# Mutating a nanobody against a heme utilization protein

Target, a heme utilization protein: MEATMIRQAAVVLAAVGSVMAAGMAQAASFDGNWSVLLTTSKGNCDKAYRFPVLVSGGRISYAGQSGATAQGGVNPSGQVSARFARGGDTLAASGRVKGDFGMGTWQSPTRECAGSWTAEKR

Starting nanobody, numbered sequentially along the chain: QVQLQESGGGLVQAGGSLRLSCKASGITLSKYIMTWYRQAPGKERELVALIRPGGGTFTVDSVKGRFTISRDNVQNTVYLEMNNLKPEDTAVYYCNAFDPSTKDLYWGQGTQVTVSS

A model of the two together, with the target as the first chain:
Amino acid sequence: MEATMIRQAAVVLAAVGSVMAAGMAQAASFDGNWSVLLTTSKGNCDKAYRFPVLVSGGRISYAGQSGATAQGGVNPSGQVSARFARGGDTLAASGRVKGDFGMGTWQSPTRECAGSWTAEKR
Amino acid sequence: QVQLQESGGGLVQAGGSLRLSCKASGITLSKYIMTWYRQAPGKERELVALIRPGGGTFTVDSVKGRFTISRDNVQNTVYLEMNNLKPEDTAVYYCNAFDPSTKDLYWGQGTQVTVSS
């Protein structure tokens, strides 16, 4: 277990609203377990932090051990928009997935940090 | 139109060095996050190193101290300098480019690195 992991303790539950009825399996092409790596380019946050997420029906949820919550999703074209929360800290992420890989940027106004993220489907 | 072409792979003995190159055409790579990934036989593709538009870098722990990513904006090329190679580094190495503003994402075709003991 590592010092870097302790920063992911709290969870706030968030409800994801819309279900795209018909159409169906479009978001399912990105569904599955993903390993996400955050890397910091600005601020005093950890240089790197890795955690799991689950994508189901295009919706993103946090799948790690801590109480962090996630909301947002992946649309059928692979565009990613997500927000993560733990305790009083928040993080917004955006980017794109293509096939089994993703990349993007993140920022945390509450921690005054920012950086990039990569993701690999497991 | 956009192409990333990796080169510099090959067969090398353990302890040796290689320098991989990823030459870009159709984009100006200085505004991209450039990343090296690798995929060993039977394994999932994994991140190795990245370099950001501002020049900041990240390298995964398993190769830290041995691999260095760098960029040459005049040659429009990103490099991976690989030292003290180990058999575990045997993989196809892929170059990737991501534009944070447009979300455009490109892959190269890969170059094989084989490290023999």
């Amino acid at each position: 277990m590592e010092a870097t992991m302790i920063r992911q303790a709290a969870v706030v539950l968030a409800a994801v609203g819309s279900v795209m009825a018909a159409g169906m399996a479009q978001a399912a092409s990105f569904d599955g377990n993903w390993s996400v790596l955050l890397t910091t380019s600005k601020g005093n946050c950890d240089k790197a932090y890795r955690f799991p997420v689950l994508v189901s029906g295009g919706r993103i949820s946090y799948a790690g051990q801590s109480g962090a919550t996630a909301q947002g999703g992946v649309n059928p074209s692979g565009q990613v928009s997500a927000r993560f929360a733990r305790g009083g800290d928040t993080l917004a992420a955006s980017g794109r997935v293509k096939g089994d890989f993703g990349m993007g940027t993140w920022q945390s106004p509450t921690r005054e940090c920012a950086g990039s993220w990569t993701a690999e489907k497991r | 139109q956009v192409q990333l072409q990796e080169s510099g792979g090959g067969l090398v003995q353990a302890g040796g060095s290689l320098r991989l190159s990823c030459k870009a055409s159709g984009i100006t790579l200085s505004k991209y996050i450039m990343t090296w990934y690798r995929q060993a036989p039977g394994k999932e593709r994994e991140l190795v190193a990245l370099i950001r538009p501002g020049g900041g870098t990240f390298t995964v722990d398993s190769v830290k101290g041995r691999f260095t990513i760098s960029r040459d904006n005049v040659q429009n090329t990103v490099y991976l300098e690989m030292n003290n190679l180990k058999p575990e580094d045997t993989a196809v190495y892929y170059c990737n480019a991501f534009d944070p503003s447009t979300k455009d994402l490109y892959w190269g075709q890969g170059t094989q690195v084989t490290v023999s003991s």

All structures and outcomes here came from a structure prediction model, and nothing was measured in a laboratory.

## 1. F58W

In the nanobody's CDR2, F58 lay against target residues L37, T39 and A48. With the mutation F58W, computed binding went down. Tryptophan kept L37 and T39 but lost A48, so the larger ring probably fitted this patch less well.

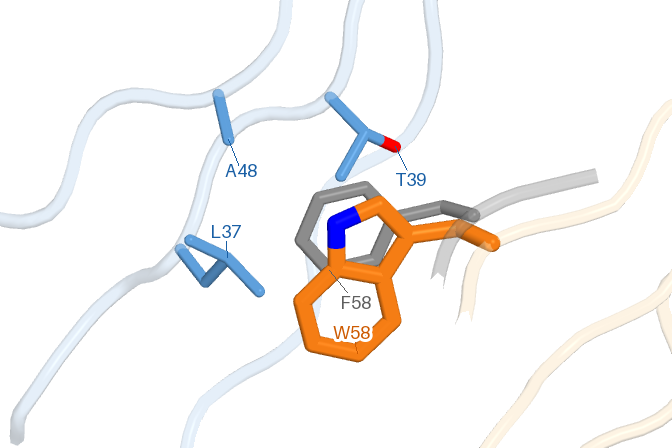
F58W beside target L37, T39 and A48, with the old side chain gray, the new one orange and the target's residues blue. In every panel, a dashed line is a polar contact in that particular model; a bond that most other predictions lack is treated as absent in the text.

## 2. L50F

L50F enlarged a CDR2 leucine that only grazed target T39, S116 and T118. This variant was predicted to bind far more weakly. The model could not place it reliably, perhaps because the space could not accommodate a rigid ring.

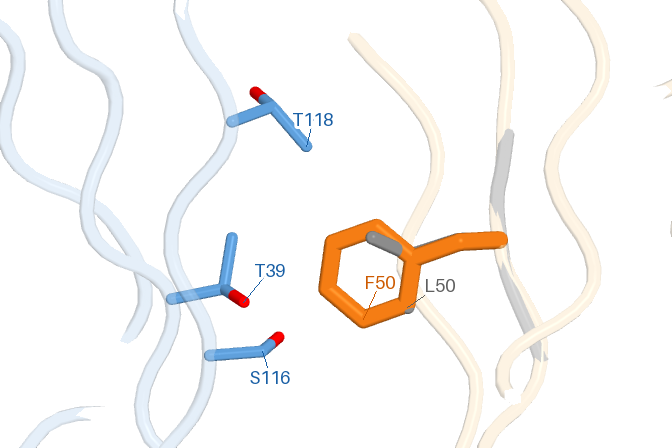
L50F laid onto the earlier design's pose, near target T39, S116 and T118.

## 3. T35E, R52P and F58Y

T35E changed a CDR1 residue touching target M103. In CDR2, R52P replaced an arginine hydrogen-bonded to target T39 and S116, and F58Y altered the ring beside target L37, T39 and A48. Computed binding fell sharply, leaving no dependable structure. A charge beside methionine or a backbone-constraining proline could have been responsible, but their effects were not separated.

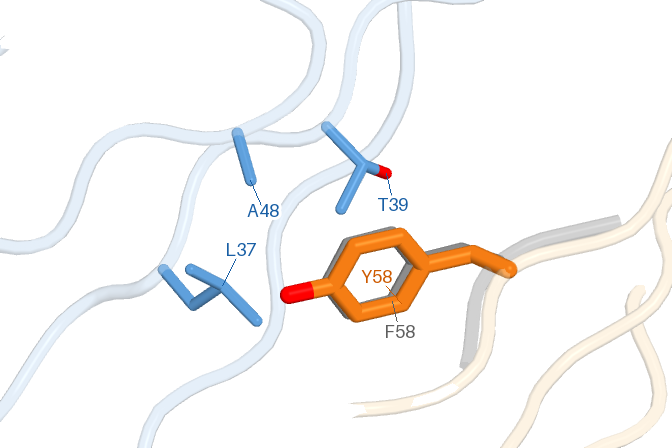
F58Y laid onto the earlier design's pose, near target L37, T39 and A48.

## 4. K103Q

K103 in CDR3 rested on target S94 and G95. The mutation K103Q raised computed binding, and this variant became the running best. Glutamine retained only the G95 contact, so added contact did not explain the gain. Removing a positive charge near target R96 may have helped.

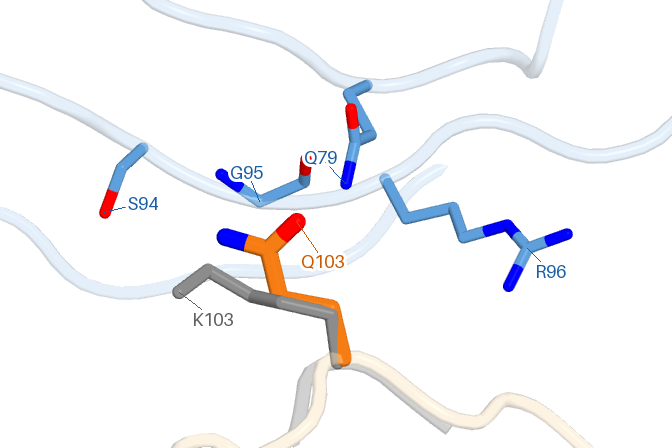
K103Q with target Q79, S94, G95 and R96.

## 5. R52L

R52L put leucine in place of the CDR2 arginine that touched target S41 and hydrogen-bonded to T39 and S116. The variant was predicted to bind more weakly than the running best. Leucine merely brushed S41 and S116, and nanobody T35 lost target M103. These hydroxyl-bearing target residues probably favored a hydrogen-bonding partner.

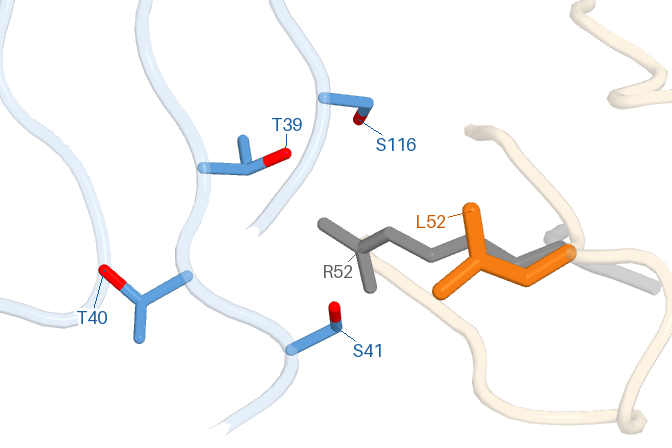
R52L with target T39, T40, S41 and S116.

## 6. Q103P

The CDR3 glutamine lying against target G95 was mutated next, in Q103P. Computed binding dropped steeply, and the complex could not be modelled with confidence. Proline restricts the backbone and lacks an amide hydrogen, so it may have distorted the loop.

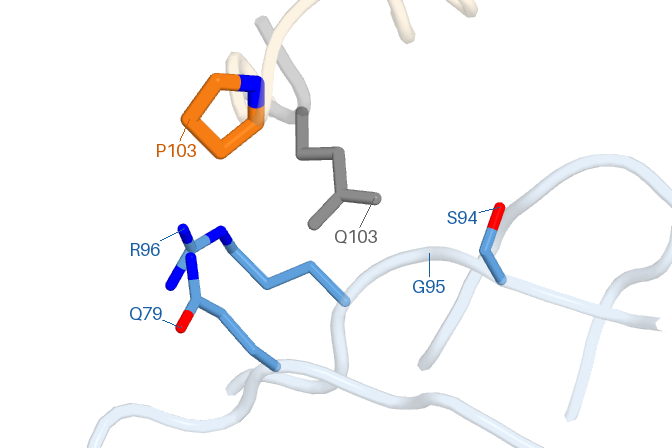
Q103P with target Q79, S94, G95 and R96.

## 7. I33F

I33F introduced a ring into CDR1, where isoleucine touched target M103. Computed binding went down. Phenylalanine kept M103 and also reached T105 and S116, but nanobody R52 lost its hydrogen bond to S116. The extra bulk apparently came at a neighbor's expense.

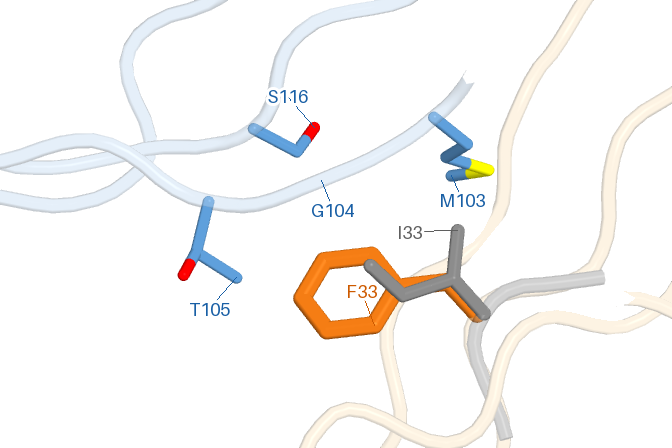
I33F with target M103, G104, T105 and S116.

## 8. T35K, L50F and N96F

This variant combined T35K in CDR1, L50F in CDR2 and N96F in CDR3. T35 had contacted target M103, N96 had skimmed it, and L50 had lightly touched target T39, S116 and T118. Much weaker binding was predicted, with no trustworthy placement. L50F alone had already produced such a loss, so the other mutations could not be judged.

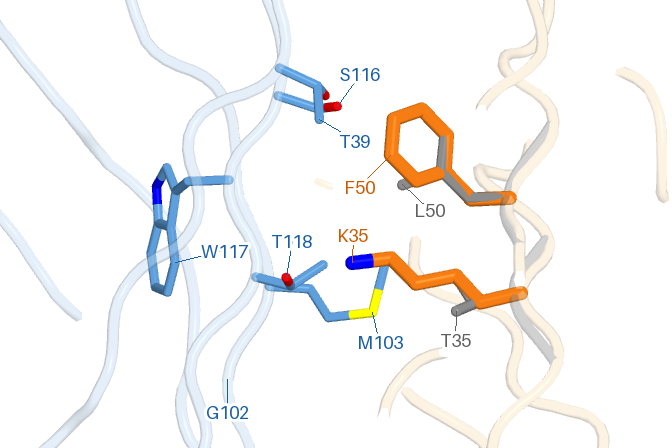
T35K and L50F laid onto the earlier design's pose, near target T39, M103, S116 and T118.

## 9. L105F

In CDR3, L105 leaned on target K98. With L105F, computed binding went up greatly, making this variant the running best. The ring spread across target R96, K98, F101, G102 and M103, while its backbone hydrogen-bonded to K98. Elsewhere, nanobody R52 gained a hydrogen bond to the target T39 backbone, and several packing contacts shifted. Fuller coverage of the nonpolar surface around F101 and M103 plausibly helped in this background.

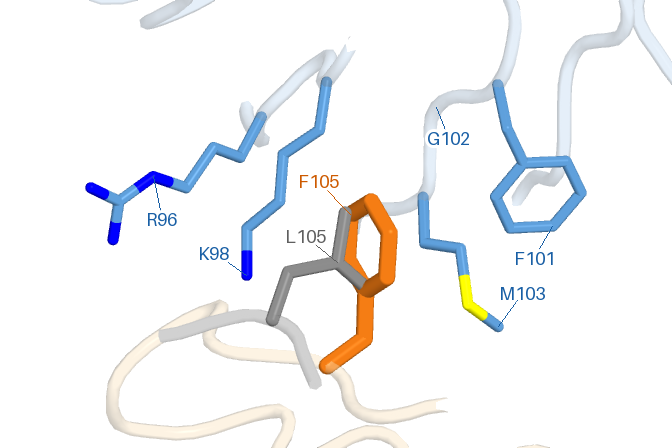
L105F with target R96, K98, F101, G102 and M103.

## 10. F98Y

F98Y added a hydroxyl to the CDR3 ring covering target M103 and G104. The variant was predicted to bind more weakly. Tyrosine kept both contacts, and others appeared elsewhere, so the contacts did not explain the decline. The hydroxyl may have been partly buried without a partner.

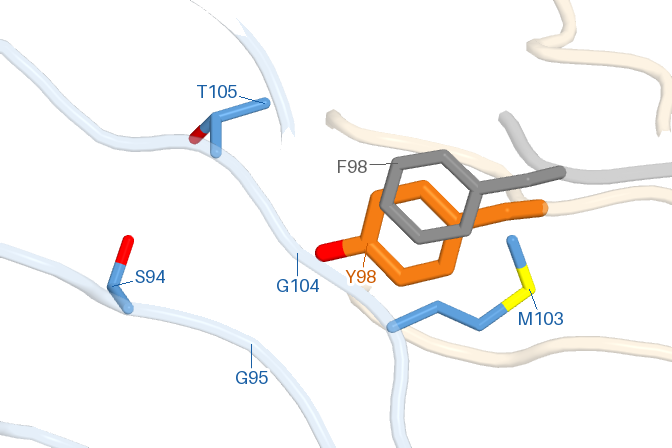
F98Y with target S94, G95, M103, G104 and T105.

## 11. K31N, R52E and G56S

K31N in CDR1 and G56S in CDR2 changed residues with no lasting target contact. R52E reversed the charge of the arginine that touched target S41 and hydrogen-bonded to T39 and S116. Computed binding rose, and all three mutations entered the running best.

E52 hydrogen-bonded to target S41 and to both the side chain and backbone of S116. S56 touched S41 and hydrogen-bonded to K47, on a target loop, while N31 stayed out of contact. The new polar network was a likely cause, although no mutation was tested alone.

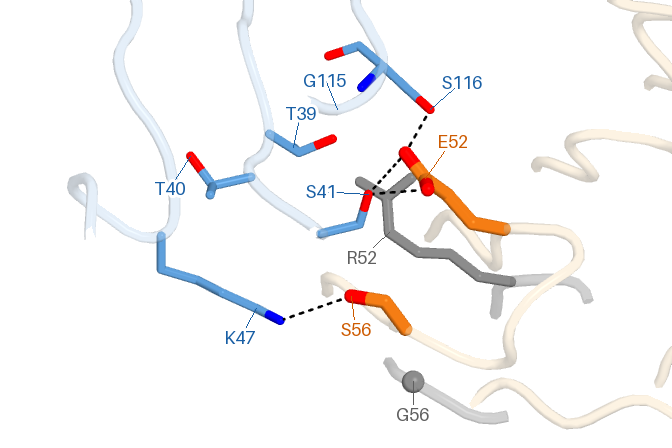
R52E and G56S with target T39, S41, K47, G115 and S116.

## 12. F98I, Q103N and F105Q

F98I, Q103N and F105Q all lay in CDR3. F98 had covered target G95, M103 and G104, Q103 had by now formed a hydrogen bond to target S94, and F105 had spanned the patch from target R96 to M103. Computed binding plunged, and no reliable complex emerged. Losing both rings while shortening the glutamine probably removed too much of the loop's grip.

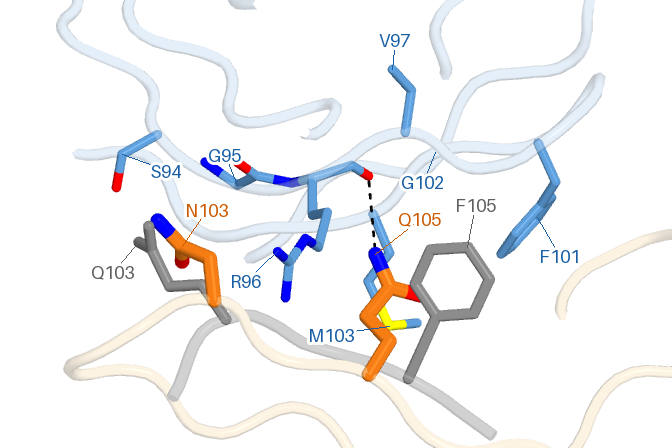
F105Q and Q103N with target S94, G95, R96, F101 and M103.

## 13. F105L

F105L restored leucine in place of the ring against target R96, K98, F101, G102 and M103. Computed binding was essentially unchanged, and the running best kept phenylalanine. Leucine held R96, K98 and the backbone hydrogen bond, while nanobody I33 and T35 picked up target M103. The ring's earlier advantage thus seemed to depend on context, with the three mutations adopted since then perhaps making it less necessary.

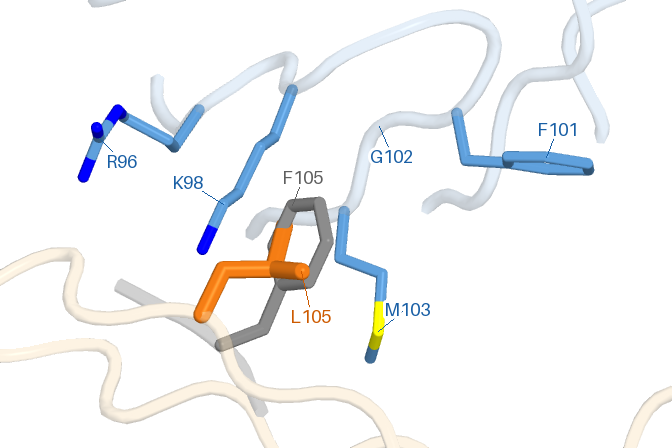
F105L with target R96, K98, F101, G102 and M103.

## 14. P100T

P100T replaced a CDR3 proline in marginal contact with target T105. Computed binding held about level, and the mutation was not kept. Threonine made no persistent target contact, suggesting that this position contributed little.

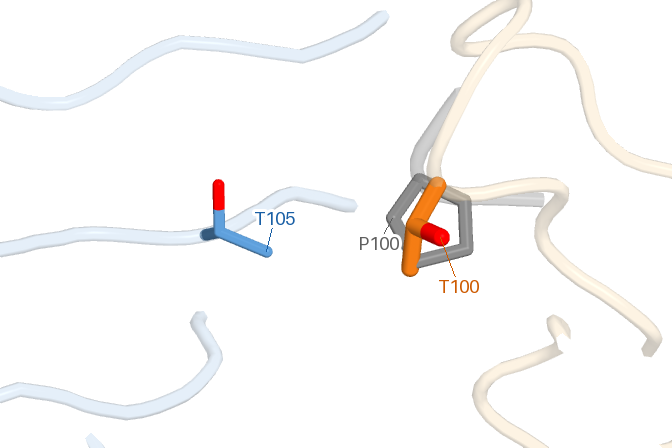
P100T beside target T105.

## 15. F58A, F98I and F105Y

F58A removed the CDR2 ring from target L37, T39 and A48. In CDR3, F98I changed the residue over target G95, M103 and G104, and F105Y the one against R96, K98, F101, G102 and M103. The variant was predicted to bind far more weakly, and its position was uncertain. Stripping rings from two separate patches was a plausible cause, but no single mutation could be blamed.

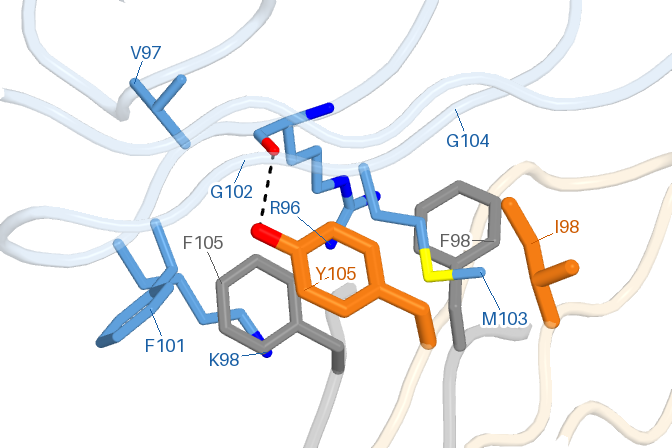
F105Y and F98I with target R96, K98, F101, M103 and G104.

## 16. I33L, F58Y and D104Y

I33L changed a CDR1 residue now touching target S116, and F58Y the ring on target L37, T39 and A48. D104Y replaced a CDR3 aspartate that formed salt bridges with target R96 and K98. Computed binding hardly moved, so the running best stood.

L33 and Y58 preserved their predecessors' contacts, while Y104 lay against R96 without the salt bridges. Nanobody E52 gave up hydrogen bonds to target S41 and the S116 backbone but gained one to T39. Each mutation may have been tolerated, or gains may have offset losses.

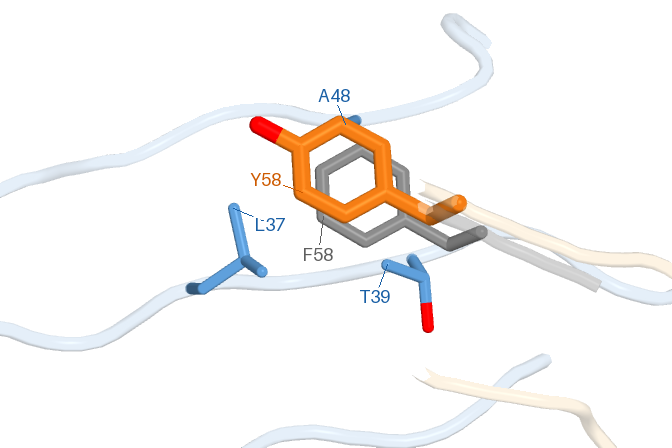
F58Y with target L37, T39 and A48.

## 17. F105S

F105S put a small polar residue where the CDR3 ring met target R96, K98, F101, G102 and M103. Computed binding went down, and the running best was retained. Serine had no sustained target contact, and nanobody Q103 lost its hydrogen bond to target S94. Since leucine had sufficed, this position seemed to need nonpolar bulk more than aromaticity.

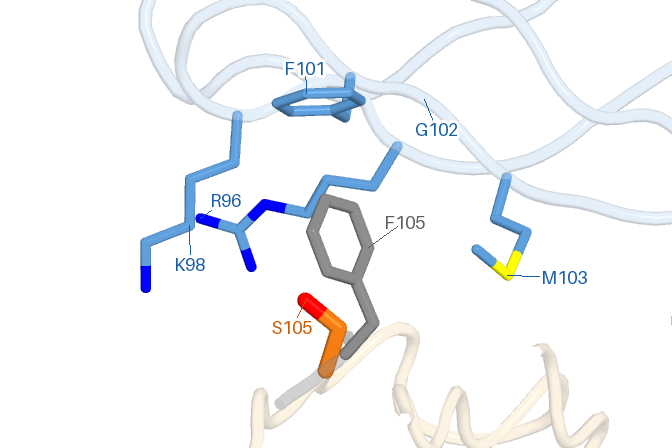
F105S with target R96, K98, F101, G102 and M103.

## The resulting design

Variant 11 was the best overall, carrying K31N, R52E, G56S, K103Q and L105F. It had a confidently modelled interface and was predicted to bind far more tightly than the starting nanobody.

Final sequence: QVQLQESGGGLVQAGGSLRLSCKASGITLSNYIMTWYRQAPGKERELVALIEPGGSTFTVDSVKGRFTISRDNVQNTVYLEMNNLKPEDTAVYYCNAFDPSTQDFYWGQGTQVTVSS

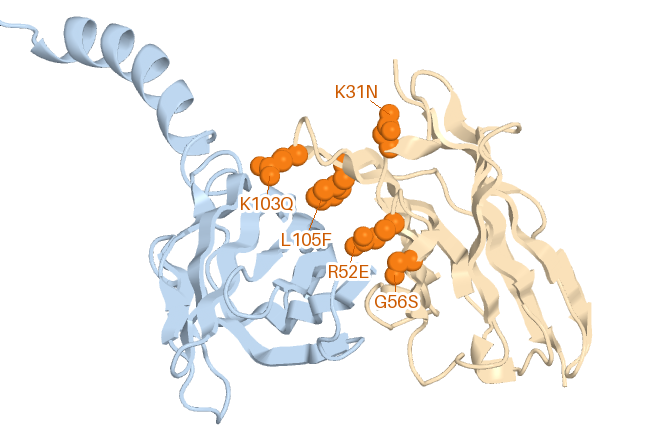
The final complex, with the target pale blue, the nanobody pale orange and the side chains that differ from the start as orange spheres.

## What the predictions favored

The predictions favored nonpolar coverage of the target strands around F101 and M103. Nanobody position 105 needed a large hydrophobic side chain, with phenylalanine and leucine comparable in the final background, and position 98 preferred phenylalanine to tyrosine. Framework Y37, R45 and W107 also covered this patch but were never varied. Nearby, glutamine was preferred to lysine at nanobody position 103. Nanobody D104 paired with target R96 and K98, although those salt bridges did not appear essential.

Target S41, K47 and S116 suited hydrogen-bonding partners, supplied together by nanobody E52 and S56. Target L37, T39 and A48 suited phenylalanine at nanobody position 58, with tyrosine tolerated alongside other mutations.

The predictions argued against extra bulk from I33F, L50F or F58W, against leucine at nanobody position 52, proline at 103 or serine at 105, and against removing several interface rings at once.